Tuning a nanobody against a putative transcriptional regulator

The starting design is a nanobody (VHH) of 121 residues that sits against a putative transcriptional regulator, or possibly one domain of it, using its CDR2 and CDR3 loops. All structures and binding outcomes here are computed predictions, with no measured affinities behind them.

Target sequence: MIIKTKIKEYRAKTNMKQEELAALVGVRRETIGHLENGKYNPSLKLAFDIAKVFNTTVDDMFQIIDD

Starting nanobody: EVQLVESGGGLVQAGGFLRLSCELRGSTLDSYAMAWFRQAPGKEREFVAGMAAITFYAEFVKGRFTISRDNAKSTVYLQMSSLKPEDTAIYFCARSDTIVPSLRSGFYSYWGRGTQVTVSS

In silico complex, binder last:
């Protein structure tokens, strides 16, 4: 099971750096990096907070992919 | 015309409390991203706290300040507690044209004139 995210796409649209998103949702920049690379499963709260930053839904932002 | 009017600043002793108000005139708050920034003498304007679909805070705040809103009064508040001399600055309220939050001052289109907060030791 792999979780693909649109975090990088949404950050690019809003010209937001990883460290800025990390500060907004209260995590380390490295956590955002791991999320973007599919190496970290976010908590439910973190997933909702990230989706809210970009005014979208969790299921738009995060997609479970069968490998 | 959109206007932001800050109030509630003043002189307070270290450890004290202040509540800053930012009234939005000429528009409703809606879901626009709102933020407080501050600028101390000789320093660049720095982010303090913000509100959009989430609330978010600069690291130095560490739970001492709380941002809130009253939609009926079109007002955003910054409740400041455990104030320190290094919190001395002019505090500015800002609003963007979008609902996406940002820590960057250049993201915000509307600015108040600021309210002075002075914390003595």
């Amino acid at each position: 099971m792999i979780i693909k995210t649109k975090i990088k796409e949404y950050r690019a649209k809003t010209n937001m750096k990883q460290e800025e998103l990390a500060a907004l949702v209260g995590v380390r920049r490295e956590t955002i990096g791991h999320l973007e690379n599919g190496k970290y499963n976010p908590s439910l709260k973190l997933a909702f907070d990230i989706a809210k930053v970009f005014n979208t839904t969790v299921d738009d932002m995060f997609q479970i992919i069968d490998d | 015309e959109v206007q932001l009017v800050e109030s509630g600043g003043g002189l307070v002793q270290a450890g004290g409390f202040l509540r800053l108000s930012c009234e939005l005139r000429g528009s409703t708050l809606d879901s626009y991203a709102m933020a407080w920034f501050r600028q101390a003498p000789g320093k660049e304007r720095e982010f303090v706290a913000g509100m959009a679909a989430i609330t978010f805070y600069a690291e130095f705040v560490k739970g001492r300040f709380t941002i809130s809103r009253d939609n009926a009064k079109s007002t955003v508040y910054l409740q400041m507690s455990s104030l320190k001399p290094e919190d001395t600055a002019i505090y500015f309220c800002a609003r963007s044209d979008t609902i996406v939050p940002s820590l960057r001052s250049g993201f915000y289109s509307y600015w108040g004139r600021g309210t002075q907060v002075t914390v003595s030791s």

Residues are numbered sequentially along each chain, not by an antibody scheme. In CDR2, Ala53 rests on the target's Lys52, Ile54 on its Lys52 and Val53, and Phe56 on its Leu24. In CDR3, Ile99 meets the target's Asn55, Val100 its Thr14, Pro101 its Leu24 and Val53, and Leu103 its Leu24. The nanobody's Arg104 forms a salt bridge with the target's Glu20 and a hydrogen bond to the backbone of its Asn15. These target residues lie in helices, except for Asn15 and Asn55, which are in loops. Each variant is made from the best design so far, called the parent, and compared with it.

1. What does V100I do in CDR3, where Val100 lies against the target's Thr14? Predicted affinity rises. Ile100 keeps that contact and also reaches the target's Phe54, while the nanobody's Ile54 picks up the target's Leu24. The extra carbon probably fills nonpolar space that valine leaves open. This variant becomes the parent.

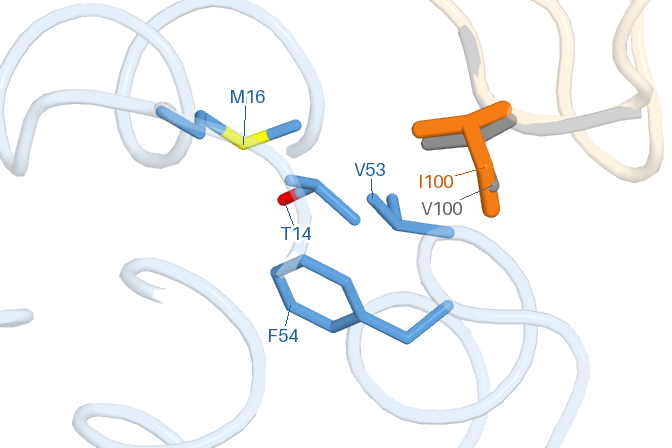
V100I is shown with the target's Thr14, Met16, Val53 and Phe54, with the old side chain gray, the new one orange and target residues blue. Here and below, any dashes link polar atoms that lie close in one sampled model; only those that persist from model to model count as bonds in the text.

2. The nanobody's Ile99 rests on the target's Asn55, so how does the polar replacement I99N fare? Predicted affinity is about the same. Asn99 stays against that residue and hydrogen-bonds to it through both backbone and side chain, while the nanobody's Ile54 loses touch with the target's Asp49. The new bonds may only repay the cost of taking polar groups away from water. The parent stays.

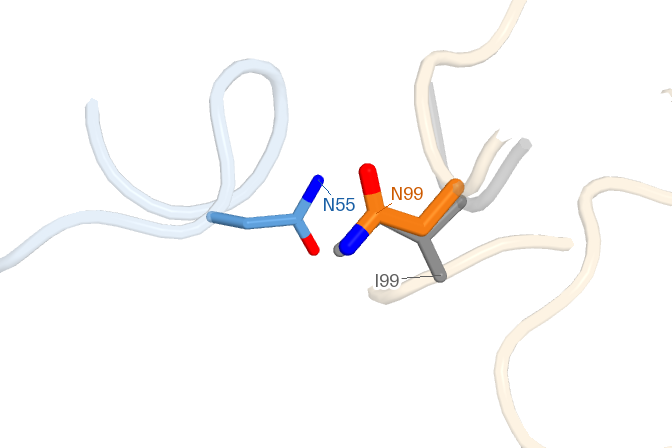
I99N is shown beside the target's Asn55.

3. In the parent, CDR2's Ile54 lies among the target's Leu24, Asp49, Lys52 and Val53. What follows from I54W? Predicted affinity falls sharply, and the complex cannot be modelled with confidence. Tryptophan's rigid double ring may be too large for a site bordered so closely by target side chains. The mutation is dropped.

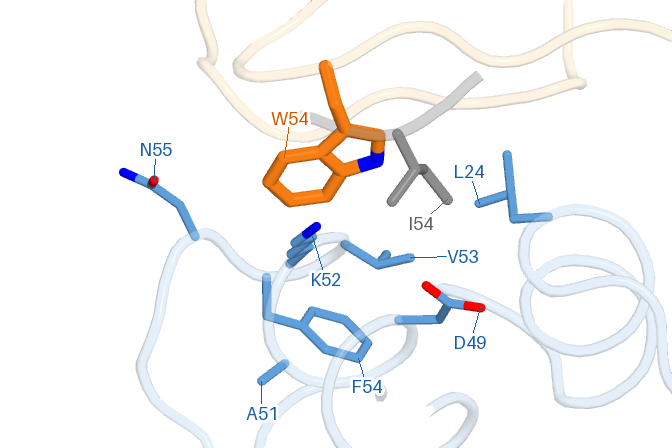
I54W is shown with the target's Leu24, Asp49, Lys52, Val53 and nearby residues.

4. How does S102R affect binding, given that CDR3's Ser102 has no lasting contact with the target? It is expected to help. Arg102 hydrogen-bonds to the target's backbone at Thr14 and Asn15, lies against its Met16 and forms a salt bridge with its Glu20. The nanobody's Arg104 gives up its own bridge to Glu20, while Leu103 gains packing and a backbone hydrogen bond there. Arginine's reach and several hydrogen-bond donors seem well suited to this cluster of acceptors. The mutation is carried forward.

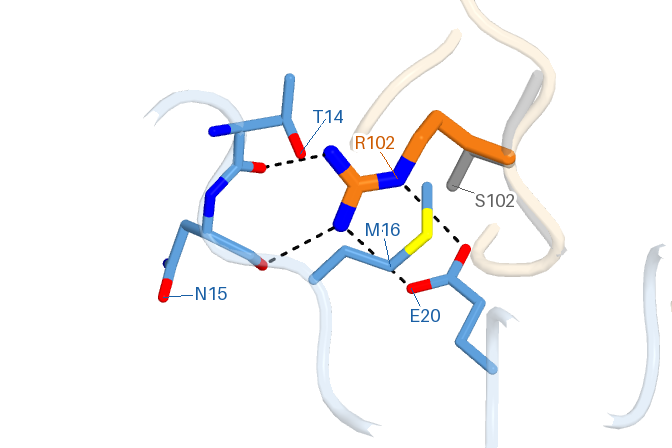
S102R is shown with the target's Thr14, Asn15, Met16 and Glu20.

5. The nanobody's Ile54 touches the target's Leu24 and Lys52, and its Leu103 touches Leu24 and Glu20, with a backbone hydrogen bond to the latter. What happens with I54Y/L103N? Predicted affinity is far lower, and no reliable binding arrangement emerges. Tyrosine could crowd the site, as suspected for tryptophan, and asparagine is a poor partner for leucine's hydrocarbon side chain. Either could be responsible, and neither is kept.

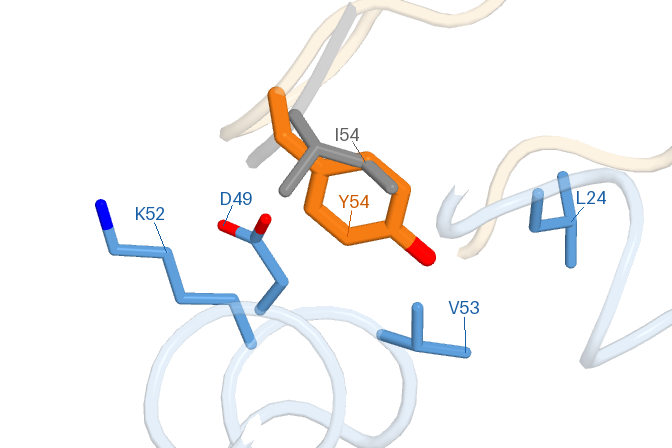
I54Y is laid onto the parent's pose beside the target's Leu24, Asp49, Lys52 and Val53.

6. Neither Asp30 in CDR1 nor Phe107 in CDR3 touches the target steadily. What is the effect of D30S/F107Y? The pair is predicted to improve binding. Ser30 remains out of contact, and Tyr107 only grazes the target's Asn15, so the contacts do little to explain the gain or say which mutation supplies it. Both enter the parent.

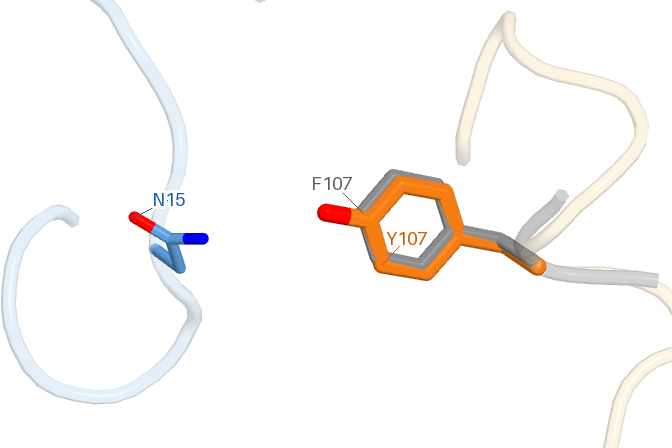
F107Y is shown near the target's Asn15.

7. What does I99N/P101L/G106S do in CDR3, where Ile99 meets the target's Asn55, Pro101 covers its Leu24 and Val53, and Gly106 has no steady partner? Predicted affinity drops steeply. Asn99 again hydrogen-bonds to Asn55 and Ser106 finds no partner, while Leu101 keeps Leu24 but loses Val53. The nanobody's Ala53 also leaves the target's Lys52, and new contacts from Ile54, Phe56 and Tyr107 do not compensate. Since I99N alone was neutral in an earlier parent, suspicion falls on the proline and glycine replacements, which could both reshape the loop. The parent is unchanged.

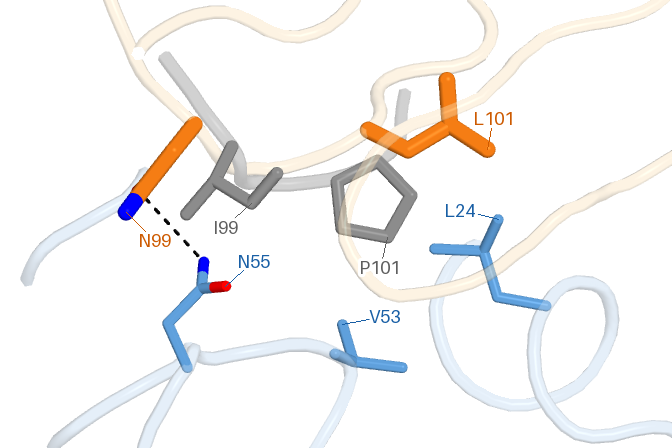
P101L and I99N are shown with the target's Leu24, Val53 and Asn55.

8. The nanobody's Ile100 leans on the target's Phe54, while Arg102 engages its Thr14, Asn15, Met16 and Glu20. How does I100Q/R102Y compare? It is expected to hurt badly, and the model finds no convincing placement. Glutamine brings a polar amide to a nonpolar contact, and tyrosine cannot replace arginine's salt bridge. Both are plausible causes, and the variant is set aside.

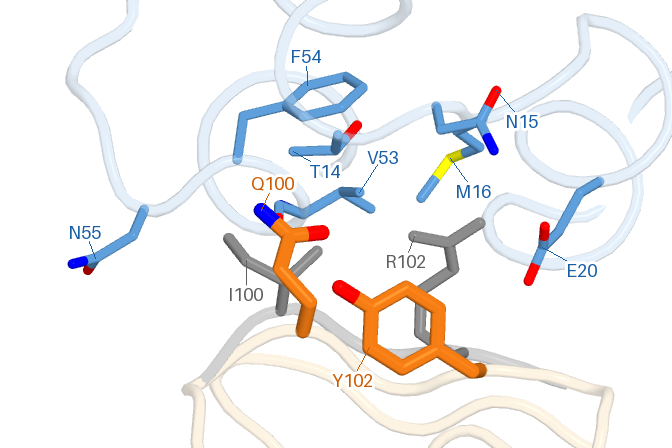
R102Y and I100Q are laid onto the parent's pose near the target's Thr14, Asn15, Met16, Glu20 and Phe54.

9. With the nanobody's Ile100 against the target's Phe54 and Arg104 now just brushing its Glu20, what comes of I100L/R104N? Predicted affinity is lower. Leu100 touches the target's Thr14 and Phe54, and Asn104 still brushes Glu20, so no lost contact accounts for the decline. Leucine's different branching or the missing positive charge might matter, but the two cannot be separated here. Neither mutation is retained.

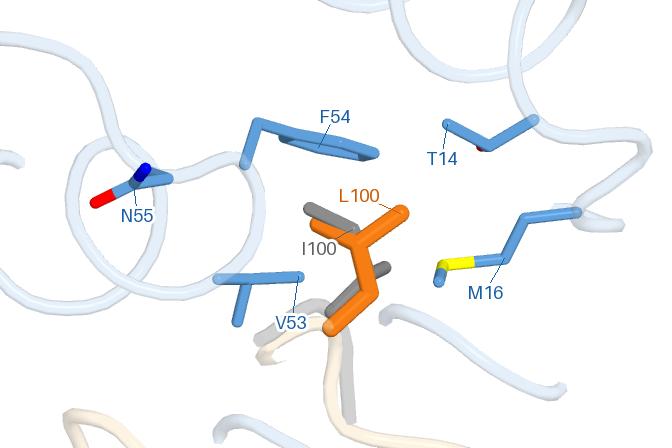
I100L is shown with the target's Thr14, Met16, Val53, Phe54 and Asn55.

10. The nanobody's Ala53 rests on the target's Lys52, Phe56 rests on its Leu24, and Arg104 skims its Glu20. Which way does A53N/F56Y/R104S move the prediction? Predicted affinity is higher. Asn53 keeps the Lys52 contact and adds hydrogen bonds to that residue's backbone and to the target's Asn55. Tyr56 stays on Leu24, the nanobody's Ile54 regains it, and Ser104 remains marginal. The asparagine's bonds are an attractive explanation, though no variant isolates them. All three mutations are carried forward.

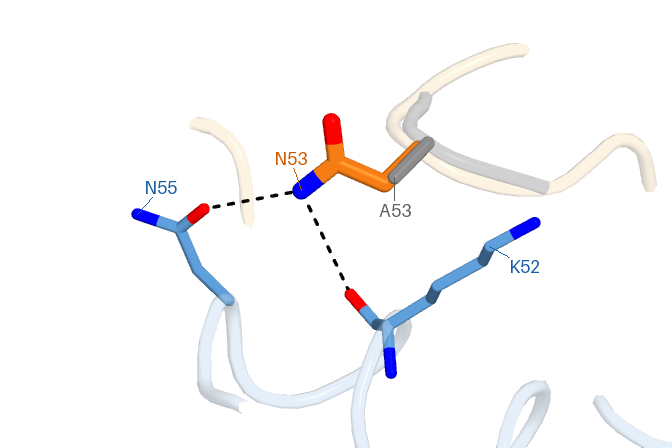
A53N is shown with the target's Lys52 and Asn55.

11. CDR3's Leu103 lies against the target's Glu20 and Leu24 and makes a backbone hydrogen bond to Glu20. What does L103G do? It is predicted to impair binding severely. Gly103 holds no steady contact, losing even the hydrogen bond that glycine could in principle make. The leucine side chain probably both covers nonpolar surface and keeps the backbone in position, so the parent keeps it.

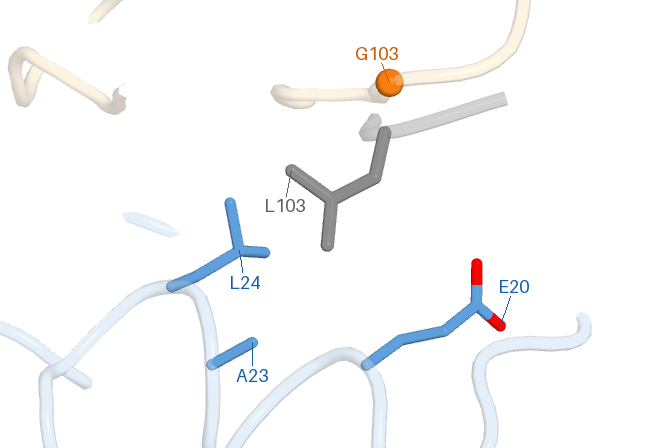
L103G is shown with the target's Glu20, Ala23 and Leu24.

12. CDR2's Tyr56 sits on the target's Leu24. How does Y56I perform there? Predicted affinity falls a long way. Ile56 still touches Leu24, and the nanobody's Arg102 and Tyr107 even gain contacts with the target's Glu20 and Asn15, respectively, so the contacts alone do not explain the loss. A broad aromatic ring, whether phenylalanine or tyrosine, may cover this surface or support CDR2 better than a branched chain. Tyr56 stays.

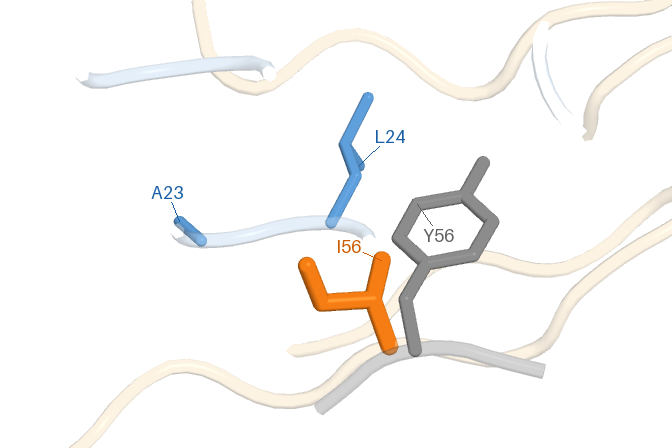
Y56I is shown beside the target's Ala23 and Leu24.

13. What does P101L/G106S do with Ile99 left in place, when the nanobody's Pro101 spans the target's Leu24 and Val53 and Gly106 makes no steady contact? The pair is expected to hurt. Leu101 again misses Val53 and Ser106 remains unengaged, although the nanobody's Tyr56 picks up the target's Ala23. Proline's compact ring may fit best here, but an effect of losing glycine cannot be excluded. The loss is smaller than in variant 7, though the parents differ too, and neither mutation is adopted.

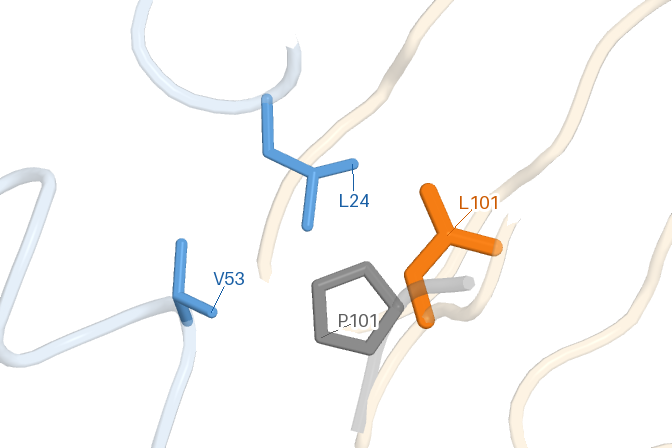
P101L is shown with the target's Leu24 and Val53.

14. The nanobody's Ile54 contacts the target's Leu24, Lys52 and Val53, Arg102 bonds to its Thr14, Asn15 and Glu20 while lying on Met16, and Ser104 grazes Glu20. What results from I54V/R102L/S104A? Predicted affinity is much lower, with no trustworthy model of the complex. Leucine can make none of arginine's side-chain bonds, which is a likely cause, although the shorter valine may also leave a gap. The parent stands.

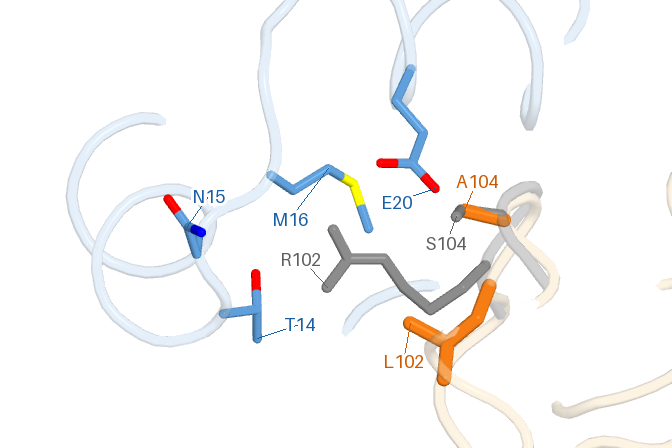
R102L and S104A are laid onto the parent's pose with the target's Thr14, Asn15, Met16 and Glu20.

15. The nanobody's Tyr56 and Pro101 share the target's Leu24, and Pro101 also meets its Val53. How does Y56R/P101H fare? Predicted affinity plunges, and the nanobody's position becomes uncertain. A charged arginine and a polar histidine probably suit this hydrophobic patch poorly, though their separate effects are unknown. Both are discarded.

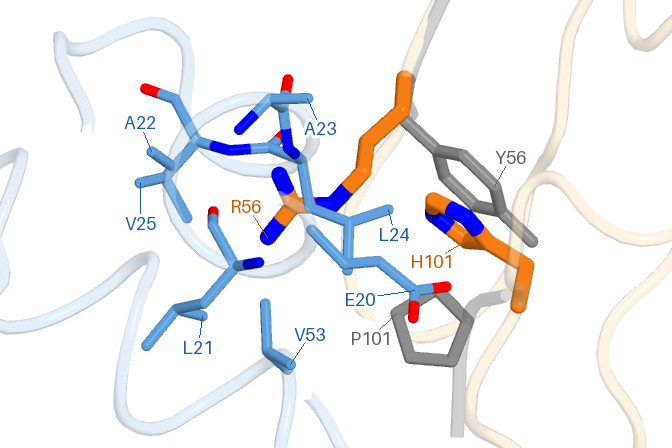
P101H and Y56R are laid onto the parent's pose near the target's Glu20, Ala23, Leu24 and Val53.

16. What about L103V, at the CDR3 leucine that touches the target's Glu20 and Leu24 and bonds to Glu20 through its backbone? It is predicted to impair binding. Val103 preserves both interactions with Glu20 but no longer reaches Leu24. The loss is milder than with glycine, which suggests that valine can position the backbone but leucine's length is needed to complete the packing. Leu103 remains.

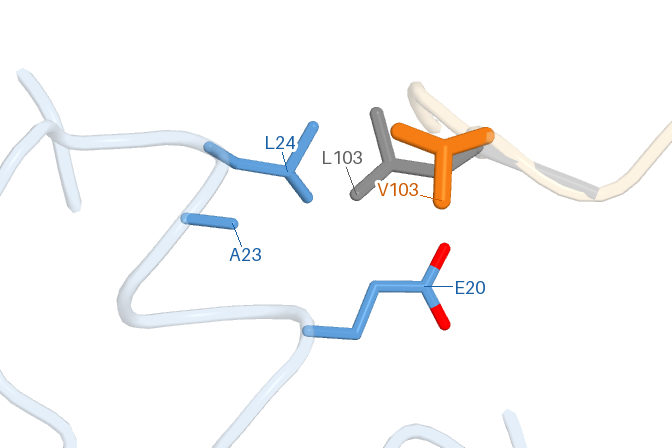
L103V is shown with the target's Glu20, Ala23 and Leu24.

17. The nanobody's Ile54 lies against the target's Leu24, Lys52 and Val53, and Ile99 against its Asn55. What is the effect of I54E/I99R? Predicted affinity falls heavily. Glu54 forms a salt bridge with Lys52 but loses Leu24 and Val53, and Arg99 scarcely meets Asn55. The nanobody's Asn53 also stops packing against Lys52, while Tyr56 and Tyr107 gain contacts with the target's Val53 and Asn15, respectively. The salt bridge seems a poor trade for the lost packing, though either mutation may contribute. The variant is not kept.

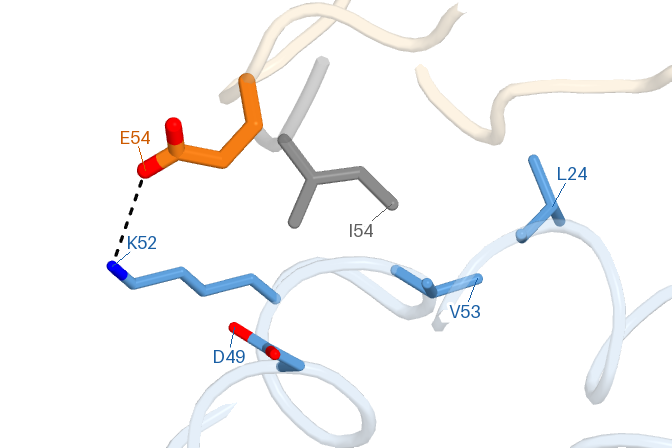
I54E is shown with the target's Leu24, Asp49, Lys52 and Val53.

The best design overall is variant 10, which carries D30S/A53N/F56Y/V100I/S102R/R104S/F107Y. Its predicted affinity is far higher than that of the starting design, and its interface is modelled with confidence.

Final nanobody: EVQLVESGGGLVQAGGFLRLSCELRGSTLSSYAMAWFRQAPGKEREFVAGMANITYYAEFVKGRFTISRDNAKSTVYLQMSSLKPEDTAIYFCARSDTIIPRLSSGYYSYWGRGTQVTVSS

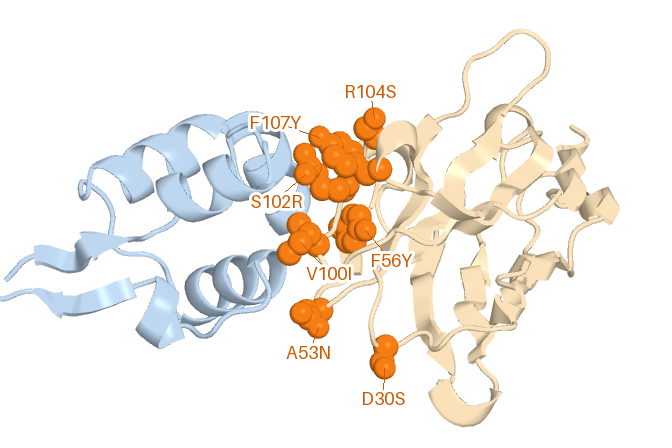
The final complex is shown with the target pale blue, the nanobody pale orange and the side chains that differ from the start as orange spheres.

The predictions favor a binder that covers the target's Leu24 and Val53 with closely fitting, largely nonpolar side chains. In this nanobody, that means isoleucine at 54, an aromatic ring at 56, leucine at 103 and probably proline at 101, with isoleucine at 100 reaching the target's Thr14 and Phe54. Beside this patch, they favor arginine at 102 to pair with the target's Glu20 and its backbone at Thr14 and Asn15. Asparagine at the nanobody's position 53 bonds to the target's Lys52 and Asn55, though its benefit is seen only alongside other mutations. Position 99 accepts isoleucine or asparagine, and 104 can do without arginine once 102 supplies it.

The clearest changes to avoid are tryptophan at the nanobody's position 54, isoleucine at 56 and a shorter side chain at 103. Combined mutations also argue against replacing Arg102 or bringing charged and strongly polar groups onto the hydrophobic patch. In these predictions, an added hydrogen bond or salt bridge is no assurance of tighter binding, especially when it comes at the expense of packing.